Nanobody design review: glycine cleavage system H protein

The target is the glycine cleavage system H protein from Planctomycetota: MLPQNFYYTKDHEWAAIDGDIATIGITDYAQHSLGEITYIELPSAKKHLKAHDILAVVESSKAASDVYSPLAGTVFAVNDELSSRPELMNNDCYNDGWICKIKISSPAEVKNLMTAAQYEAYLKKI

The starting binder is a 124-residue nanobody (VHH): QVQLVESGGGLVQAGGSLTLSCVASGRTDDLTNVGWFRQAPGKEREFVAAINLDFSYTNYADSVKGRFTISRDDAKNTVYLQMNSLKPEETAVYYCAATDRATDMTKGKFYDYWGQGTQVTVSS

The two are predicted to dock like this:
């Protein structure tokens, strides 16, 4: 089930926004496309990101894929659970499979992200 | 190494207030998250509140939001938990915990340093 209150990118990342904090992960479409995820390179704490900077690299049995930041911000927390349990990104991608939290530096960029309805429509075209 | 010492626990009537202190000593310059956890008899330890020292970002368990406030005094290497409108079910040993990792502040397993605990008893 696609969370209706999240924002989405064409690269299949999600952002859950609360005030100036965004929690970021990959969508169900992304985790299905990747297959069994075996490893993630988490971002460094305090890393400054621009929109579309690489924040993580996900490795699966099939491939490695970059995860891009939906928004500009500074990383202030990472999900260290994924170091020992990367399969959370397959099994619970919208909840326990979150990757990092950023403090948003450019809030106006949210208008560039897709709503759930827009992302659903996008998925039908690809 | 980091040592954490809690103080300020005690007996208080329901509706009352207490302030807990957690004094950190040792190699404290790299600490990122400081949190409070509590454990009532026969229950699992649970998250109460935490602060990220780099961003002053705070997080509270839903059961304490609006009543508890976490704060810090960097000059004293001290984190405080102000507990207002205390309820009998909040009787527990309260532990201070700290880590140098920028990780999920609500999960006890990610905290490397723990204090001895301070007893809080809320009488009805």
């Amino acid at each position: 089930m696609l969370p209706q209150n999240f924002y989405y990118t064409k690269d299949h990342e999600w952002a859950a926004i609360d005030g100036d904090i965004a929690t970021i992960g990959i969508t169900d479409y992304a985790q299905h496309s990747l297959g069994e995820i075996t490893y993630i390179e988490l971002p460094s704490a305090k890393k400054h990101l621009k929109a579309h900077d690489i924040l993580a690299v996900v490795e699966s049995s099939k491939a490695a894929s970059d995860v891009y930041s939906p928004l500009a911000g500074t990383v202030f927390a990472v999900n260290d659970e994924l170091s020992s349990r990367p399969e959370l990104m397959n099994n619970d991608c919208y909840n326990d499979g979150w990757i990092c939290k950023i403090k948003i530096s450019s809030p106006a960029e949210v208008k560039n992200l897709m709503t759930a309805a827009q992302y659903e429509a996008y998925l039908k075209k690809i | 190494q980091v040592q954490l010492v809690e103080s300020g626990g005690g007996l208080v009537q329901a509706g009352g207030s207490l302030t807990l202190s957690c004094v950190a000593s040792g190699r404290t310059d790299d600490l990122t998250n400081v949190g409070w956890f509590r454990q009532a008899p026969g229950k699992e330890r649970e998250f109460v509140a935490a602060i990220n020292l780099d961003f002053s970002y705070t997080n509270y368990a839903d059961s304490v939001k609006g009543r508890f406030t976490i704060s810090r005094d960097d000059a004293k290497n001290t984190v405080y938990l102000q507990m207002n409108s205390l309820k009998p079910e909040e009787t527990a040993v309260y532990y201070c915990a700290a880590t140098d990792r920028a990780t999920d502040m609500t999960k006890g397993k990610f905290y490397d340093y723990w204090g001895q605990g301070t007893q809080v008893t809320v009488s009805s």

The site spans target strand residues Ile21, Lys46, Phe76, Ala77, Val78, Lys101 and Lys103, helical residues Asp80 and Glu81, and loop residues Ala45 and Trp98. It offers hydrophobic side chains, accessible backbone and charges of both signs. Numbering runs sequentially along each chain and follows no antibody scheme.

At the start, the binder's CDR2 covers the region around target Phe76. Asn52 hydrogen-bonds to that residue's backbone, Asp54 forms a salt bridge with Lys46, Phe55 rests on Thr74, Phe76 and Lys103, and Tyr57 lies against Ile21 and Phe76. In CDR3, Ala102 and Thr103 hydrogen-bond to the backbone of target Val78, and Thr103 also bonds to Asp80. Binder Asp104 sits against Trp98, Lys109 pairs with Glu81, and Phe110 leans on Asp80 and Glu81.

All structures here are predictions, and every verdict on binding is computed from them rather than measured. Each round mutates the template, meaning the best design so far, and is compared with it. Mutations always refer to the binder.

Round 1. D54E in CDR2 and F110W in CDR3 are together expected to enhance affinity greatly. Glu54 keeps the salt bridge to target Lys46 with a longer side chain, while Trp110 lies on Asp80, where phenylalanine touched both Asp80 and Glu81. Elsewhere, binder Asn52 and Tyr57 pick up contacts with Phe76 and Lys101 respectively, and Phe55 leaves Thr74. Extra reach at 54 or a broader ring at 110 may seat the loops better, but the credit cannot be divided. Both mutations enter the template.

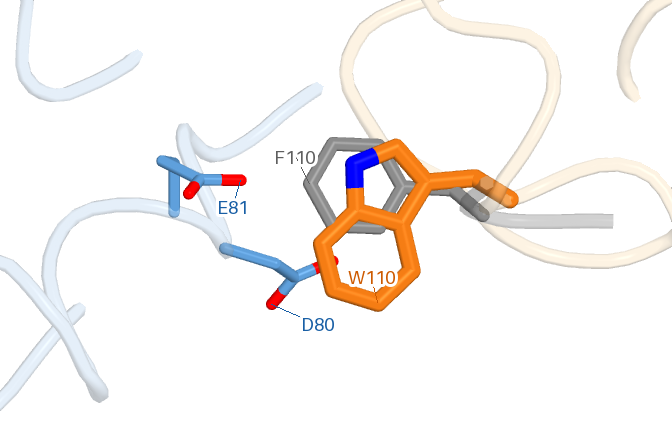
F110W beside target Asp80 and Glu81, with the old side chain gray, the new one orange and target residues blue. The close-ups each come from a single predicted structure, whose polar contacts are dashed; only those that persist from model to model count as bonds in the text.

Round 2. F55I in CDR2 is expected to enhance affinity. Isoleucine meets the same target residues as the ring it replaces, Phe76 and Lys103. Binder Arg101 gains a salt bridge with Asp80, while Asn52 draws back from Phe76. A compact, branched hydrophobe seems sufficient here and may let CDR3 settle closer to the target's acidic helix. Ile55 is carried forward.

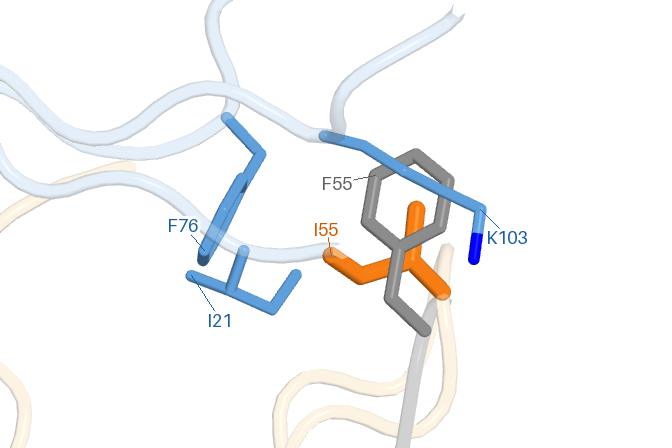
F55I with target Ile21, Phe76 and Lys103.

Round 3. With N52D in CDR2, affinity is expected to fall sharply. Both asparagine and aspartate only graze target Phe76, but the bridge from binder Arg101 to Asp80 disappears. The local contacts do little to explain this; a negative charge may be costly beside a hydrophobic surface and close to the binder's own Glu54. The template keeps Asn52.

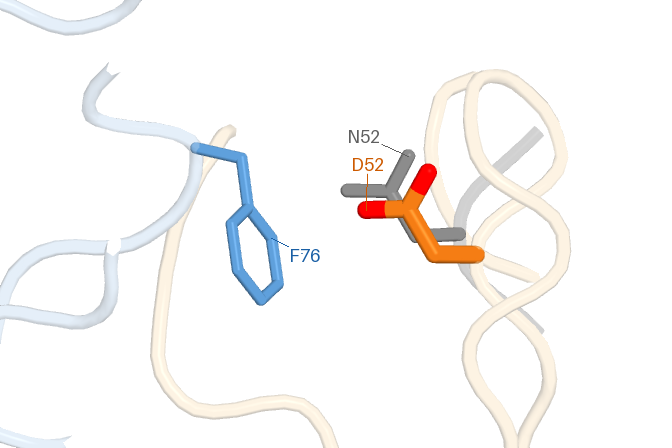
N52D near target Phe76.

Round 4. D104N in CDR3 is expected to reduce affinity greatly. Asp104 rests against target Trp98, whereas the asparagine variant has no reliably predicted pose. The side chains are nearly the same size, which suggests that the carboxylate matters, perhaps for shaping CDR3. Contact with Trp98 alone does not account for it. Asp104 stays.

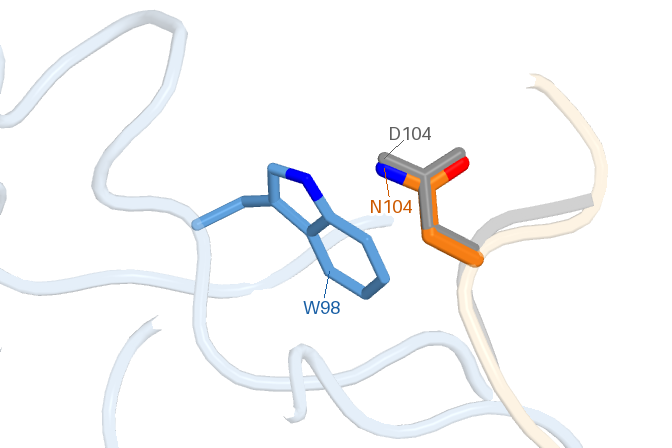
D104N next to target Trp98.

Round 5. Combining Y57V in CDR2 with A102F in CDR3 brings a large expected reduction in affinity. Val57 keeps target Ile21 and Phe76 and adds Lys103. Phe102 retains the backbone bond to Val78 and spreads over Ala45, Lys46 and Phe76. Binder Ile55, Asn59 and Lys65 also make new contacts, with the Lys103 backbone, Ile21 and Asp18 respectively. However, Arg101, Thr103 and Trp110 all let go of target Asp80. The binder appears to shift toward the strands at the expense of the helix, a poor trade that cannot be pinned on either mutation. Neither is kept.

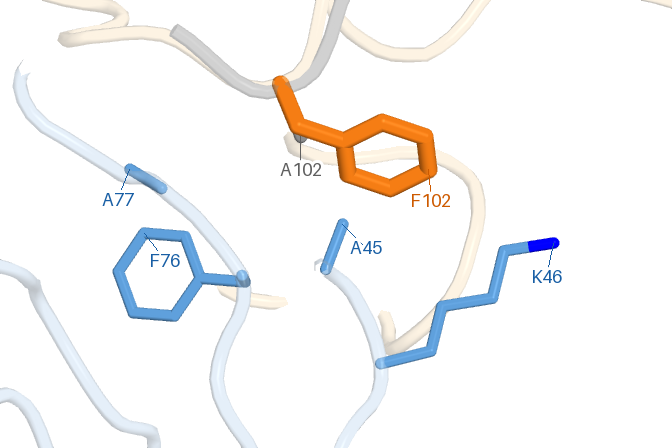
A102F among target Ala45, Lys46, Phe76 and Ala77.

Round 6. Y57L with A102V is expected to reduce affinity substantially. The template's tyrosine covers target Ile21 and Phe76 and its alanine bonds to the Val78 backbone, but the variant cannot be placed with confidence. Losing the flat ring, crowding the backbone pairing with a branched side chain, or both could be responsible. The template is unchanged.

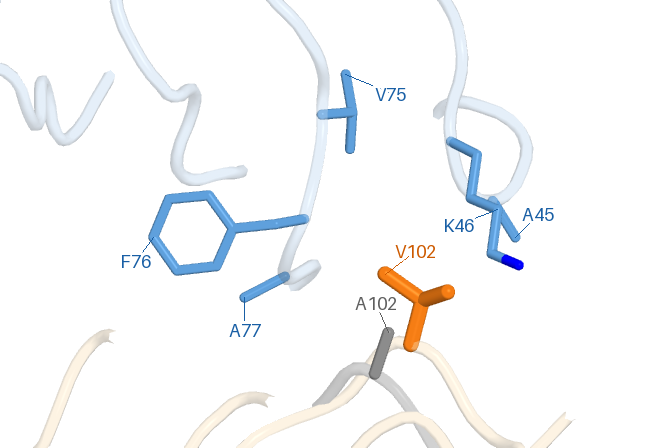
A102V with target Ala45, Lys46, Val75, Phe76 and Ala77.

Round 7. For Y57F paired with D104P, a steep drop in affinity is expected. The binding pose becomes uncertain, so the former contacts, Tyr57 with target Ile21 and Phe76 and Asp104 with Trp98, cannot be followed. Phenylalanine removes only a hydroxyl, while proline removes a charge and constrains the CDR3 backbone, making it the likelier suspect. Both are set aside.

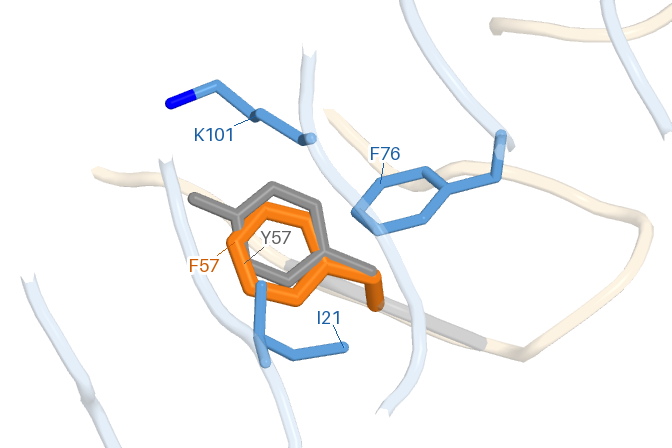
Y57F with target Ile21, Phe76 and Lys101, the variant laid onto the earlier design's pose.

Round 8. Y57I alone is expected to reduce affinity by a wide margin. Isoleucine still touches target Ile21 and Phe76. Binder Thr103 recovers its starting bond to the Val78 backbone, but Arg101 loses its bridge to Asp80. Hydrophobicity by itself seems insufficient at 57, where a flat ring probably covers the patch better than a short branched chain. Tyr57 remains.

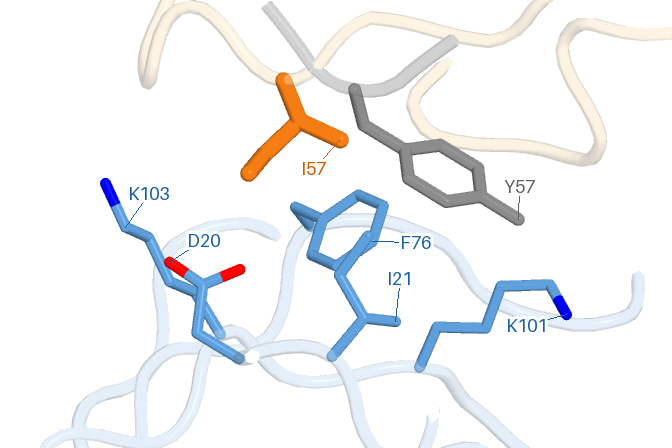
Y57I with target Asp20, Ile21, Phe76, Lys101 and Lys103.

Round 9. Two CDR3 mutations, D100N and W110F, are expected to reduce affinity. Position 100 has no persistent target contact with either side chain. Tryptophan at 110 reaches both Asp80 and Glu81 in the current template, and phenylalanine reaches only Asp80. This fits a preference for the larger ring, although neutralizing Asp100 could also disturb the loop from within. Neither mutation is adopted.

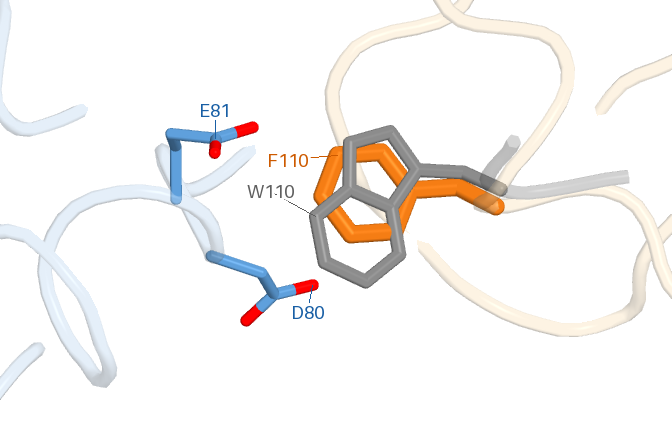
W110F beside target Asp80 and Glu81.

Round 10. Y57F on its own is expected to lower affinity. The ring stays on target Ile21 and Phe76, and the penalty is milder than with isoleucine. Both the ring and its hydroxyl therefore seem useful, though no specific partner for the hydroxyl is evident. The comparison also suggests that D104P deepens the loss in round 7. The template retains tyrosine.

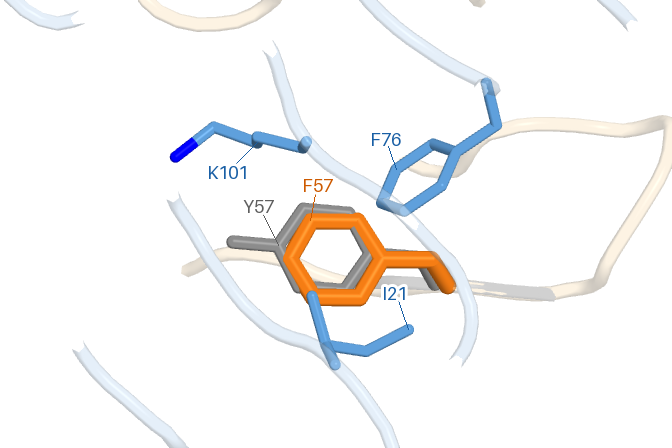
Y57F with target Ile21, Phe76 and Lys101.

Round 11. R101K and W110Y, both in CDR3, are expected to cut affinity severely. Tyr110 lies on target Asp80 and adds hydrogen bonds to Glu81 and its backbone. Binder Lys101, however, fails to hold the arginine's salt bridge with Asp80, and Thr103 loses its bond to the same residue. Lysine keeps the charge but lacks arginine's broad, planar bonding group. As in round 5, new contacts apparently do not make up for a looser hold on Asp80, though the two mutations are not separated. The pair is discarded.

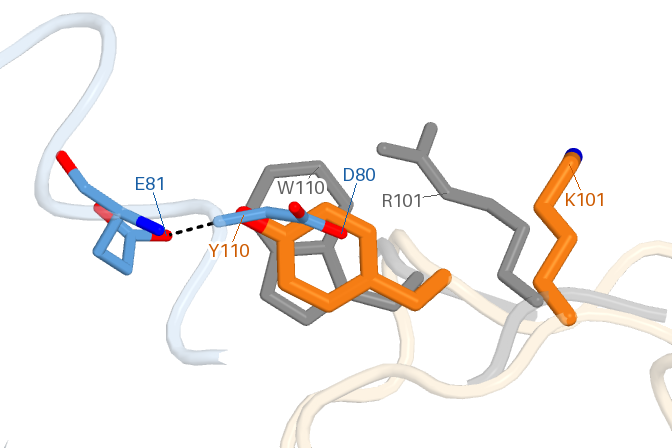
W110Y and R101K with target Asp80 and Glu81.

Round 12. A large loss of affinity is expected from Y57P. Tyrosine's contacts with target Ile21 and Phe76 give way to a model with no dependable pose. Proline removes the aromatic surface along with a backbone hydrogen-bond donor, and may distort CDR2. Tyr57 is kept.

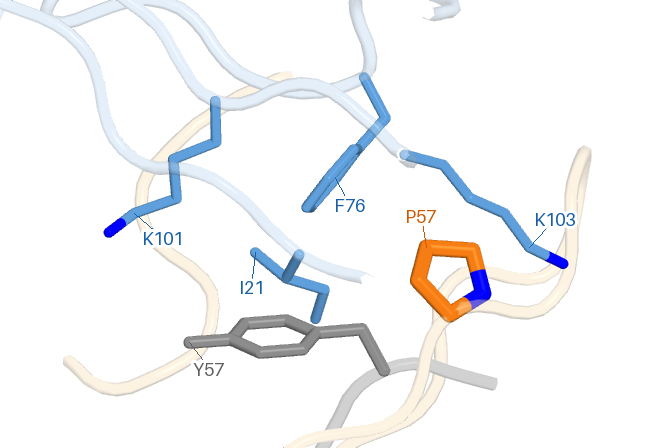
Y57P with target Ile21, Phe76, Lys101 and Lys103.

Round 13. D104N together with K109G is expected to reduce affinity heavily. These CDR3 positions originally lie against target Trp98 and pair with Glu81 respectively, and the variant's placement is unresolved. Glycine cannot form the salt bridge, but D104N already has this effect alone, so the value of Lys109 remains open. Neither goes forward.

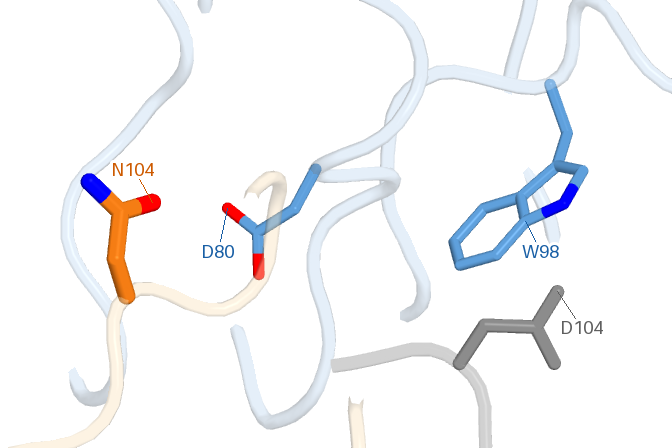
D104N with target Asp80 and Trp98, the variant laid onto the earlier design's pose.

Round 14. N52F in CDR2 with R101Y in CDR3 is expected to leave affinity much reduced. In the template, Asn52 just brushes target Phe76 and Arg101 pairs with Asp80; the variant yields no trustworthy pose. Tyrosine cannot supply the positive charge, and phenylalanine may be too bulky at 52, so either could be the cause. The template stands.

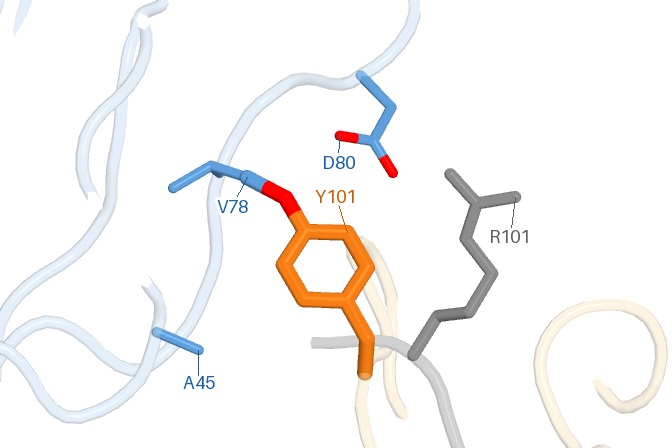
R101Y with target Ala45, Val78 and Asp80.

Round 15. T32V in CDR1 and L53V in CDR2 are jointly expected to enhance affinity. Neither position makes lasting contact with the target, before or after. Binder Thr103 regains its hydrogen bond to the Val78 backbone, while Ile55 moves off Lys103. The effect is presumably indirect, perhaps through packing within the loops, and that bond is an incomplete explanation because it also appears in round 8. Both valines join the template.

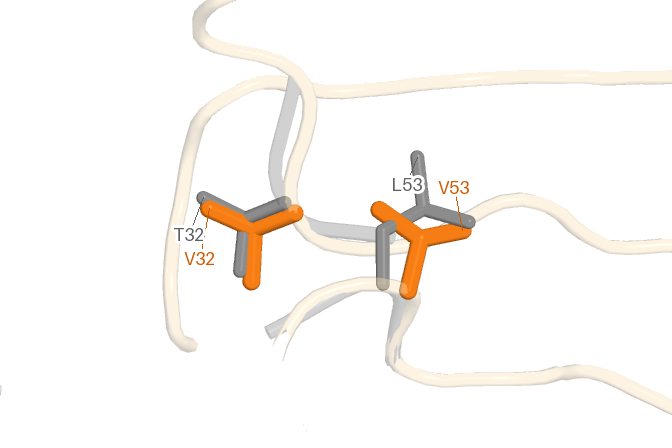
T32V and L53V, with no target residue close enough to be drawn.

Round 16. E54L in CDR2 and D104L in CDR3 are expected to reduce affinity drastically. Glu54 pairs with target Lys46 and Asp104 rests on Trp98, but with the leucines no clear pose emerges. Leucine cannot form a salt bridge, and any hydrophobic contact it might offer Trp98 does not rescue the variant. Since removing the charge at 104 is already costly in round 4, the share due to E54L is unknown. Neither is retained.

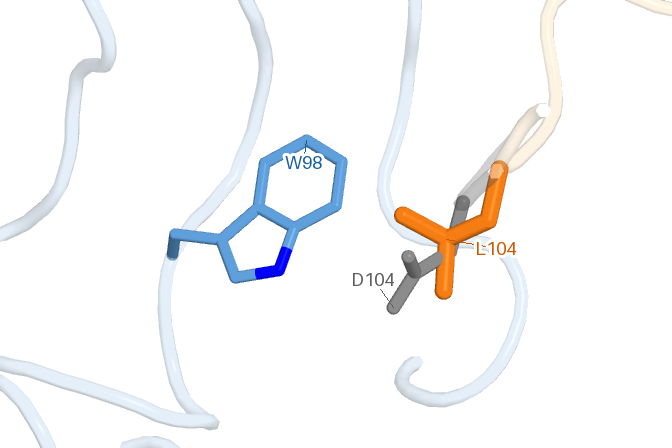
D104L next to target Trp98.

The best design is the template from round 15, carrying T32V, L53V, D54E, F55I and F110W. Its interface is confidently predicted, and it is expected to have greatly enhanced affinity over the start. Its sequence is: QVQLVESGGGLVQAGGSLTLSCVASGRTDDLVNVGWFRQAPGKEREFVAAINVEISYTNYADSVKGRFTISRDDAKNTVYLQMNSLKPEETAVYYCAATDRATDMTKGKWYDYWGQGTQVTVSS

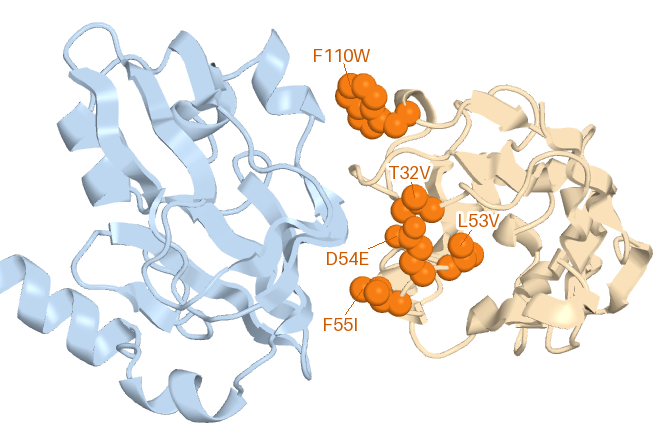
The whole final complex, with the target pale blue, the binder pale orange and side chains that differ from the start as orange spheres.

Against this target, the predictions favor a binder that holds the strand surface and the acidic helix together. In CDR2, that means glutamate at 54 for target Lys46, a compact hydrophobe such as isoleucine at 55 on Phe76, and tyrosine at 57 across Ile21 and Phe76. In CDR3, the favored arrangement has Ala102 and Thr103 bonded to the target's Val78 backbone, Thr103 and Trp110 engaging Asp80, Asp104 against Trp98, and Lys109 paired with Glu81. Arg101 seems worth keeping, although its bridge to Asp80 is not a steady feature of the final model. Valines at 32 and 53 are favored as a pair, away from direct contact.

The clearest predicted penalties come from introducing aspartate at 52, neutralizing Asp104 and replacing Tyr57, even with phenylalanine. Larger residues at 102 and replacements for Arg101 also fare poorly, but appear only alongside other mutations. More generally, the predictions disfavor changes that gain contacts elsewhere while loosening the hold on target Asp80.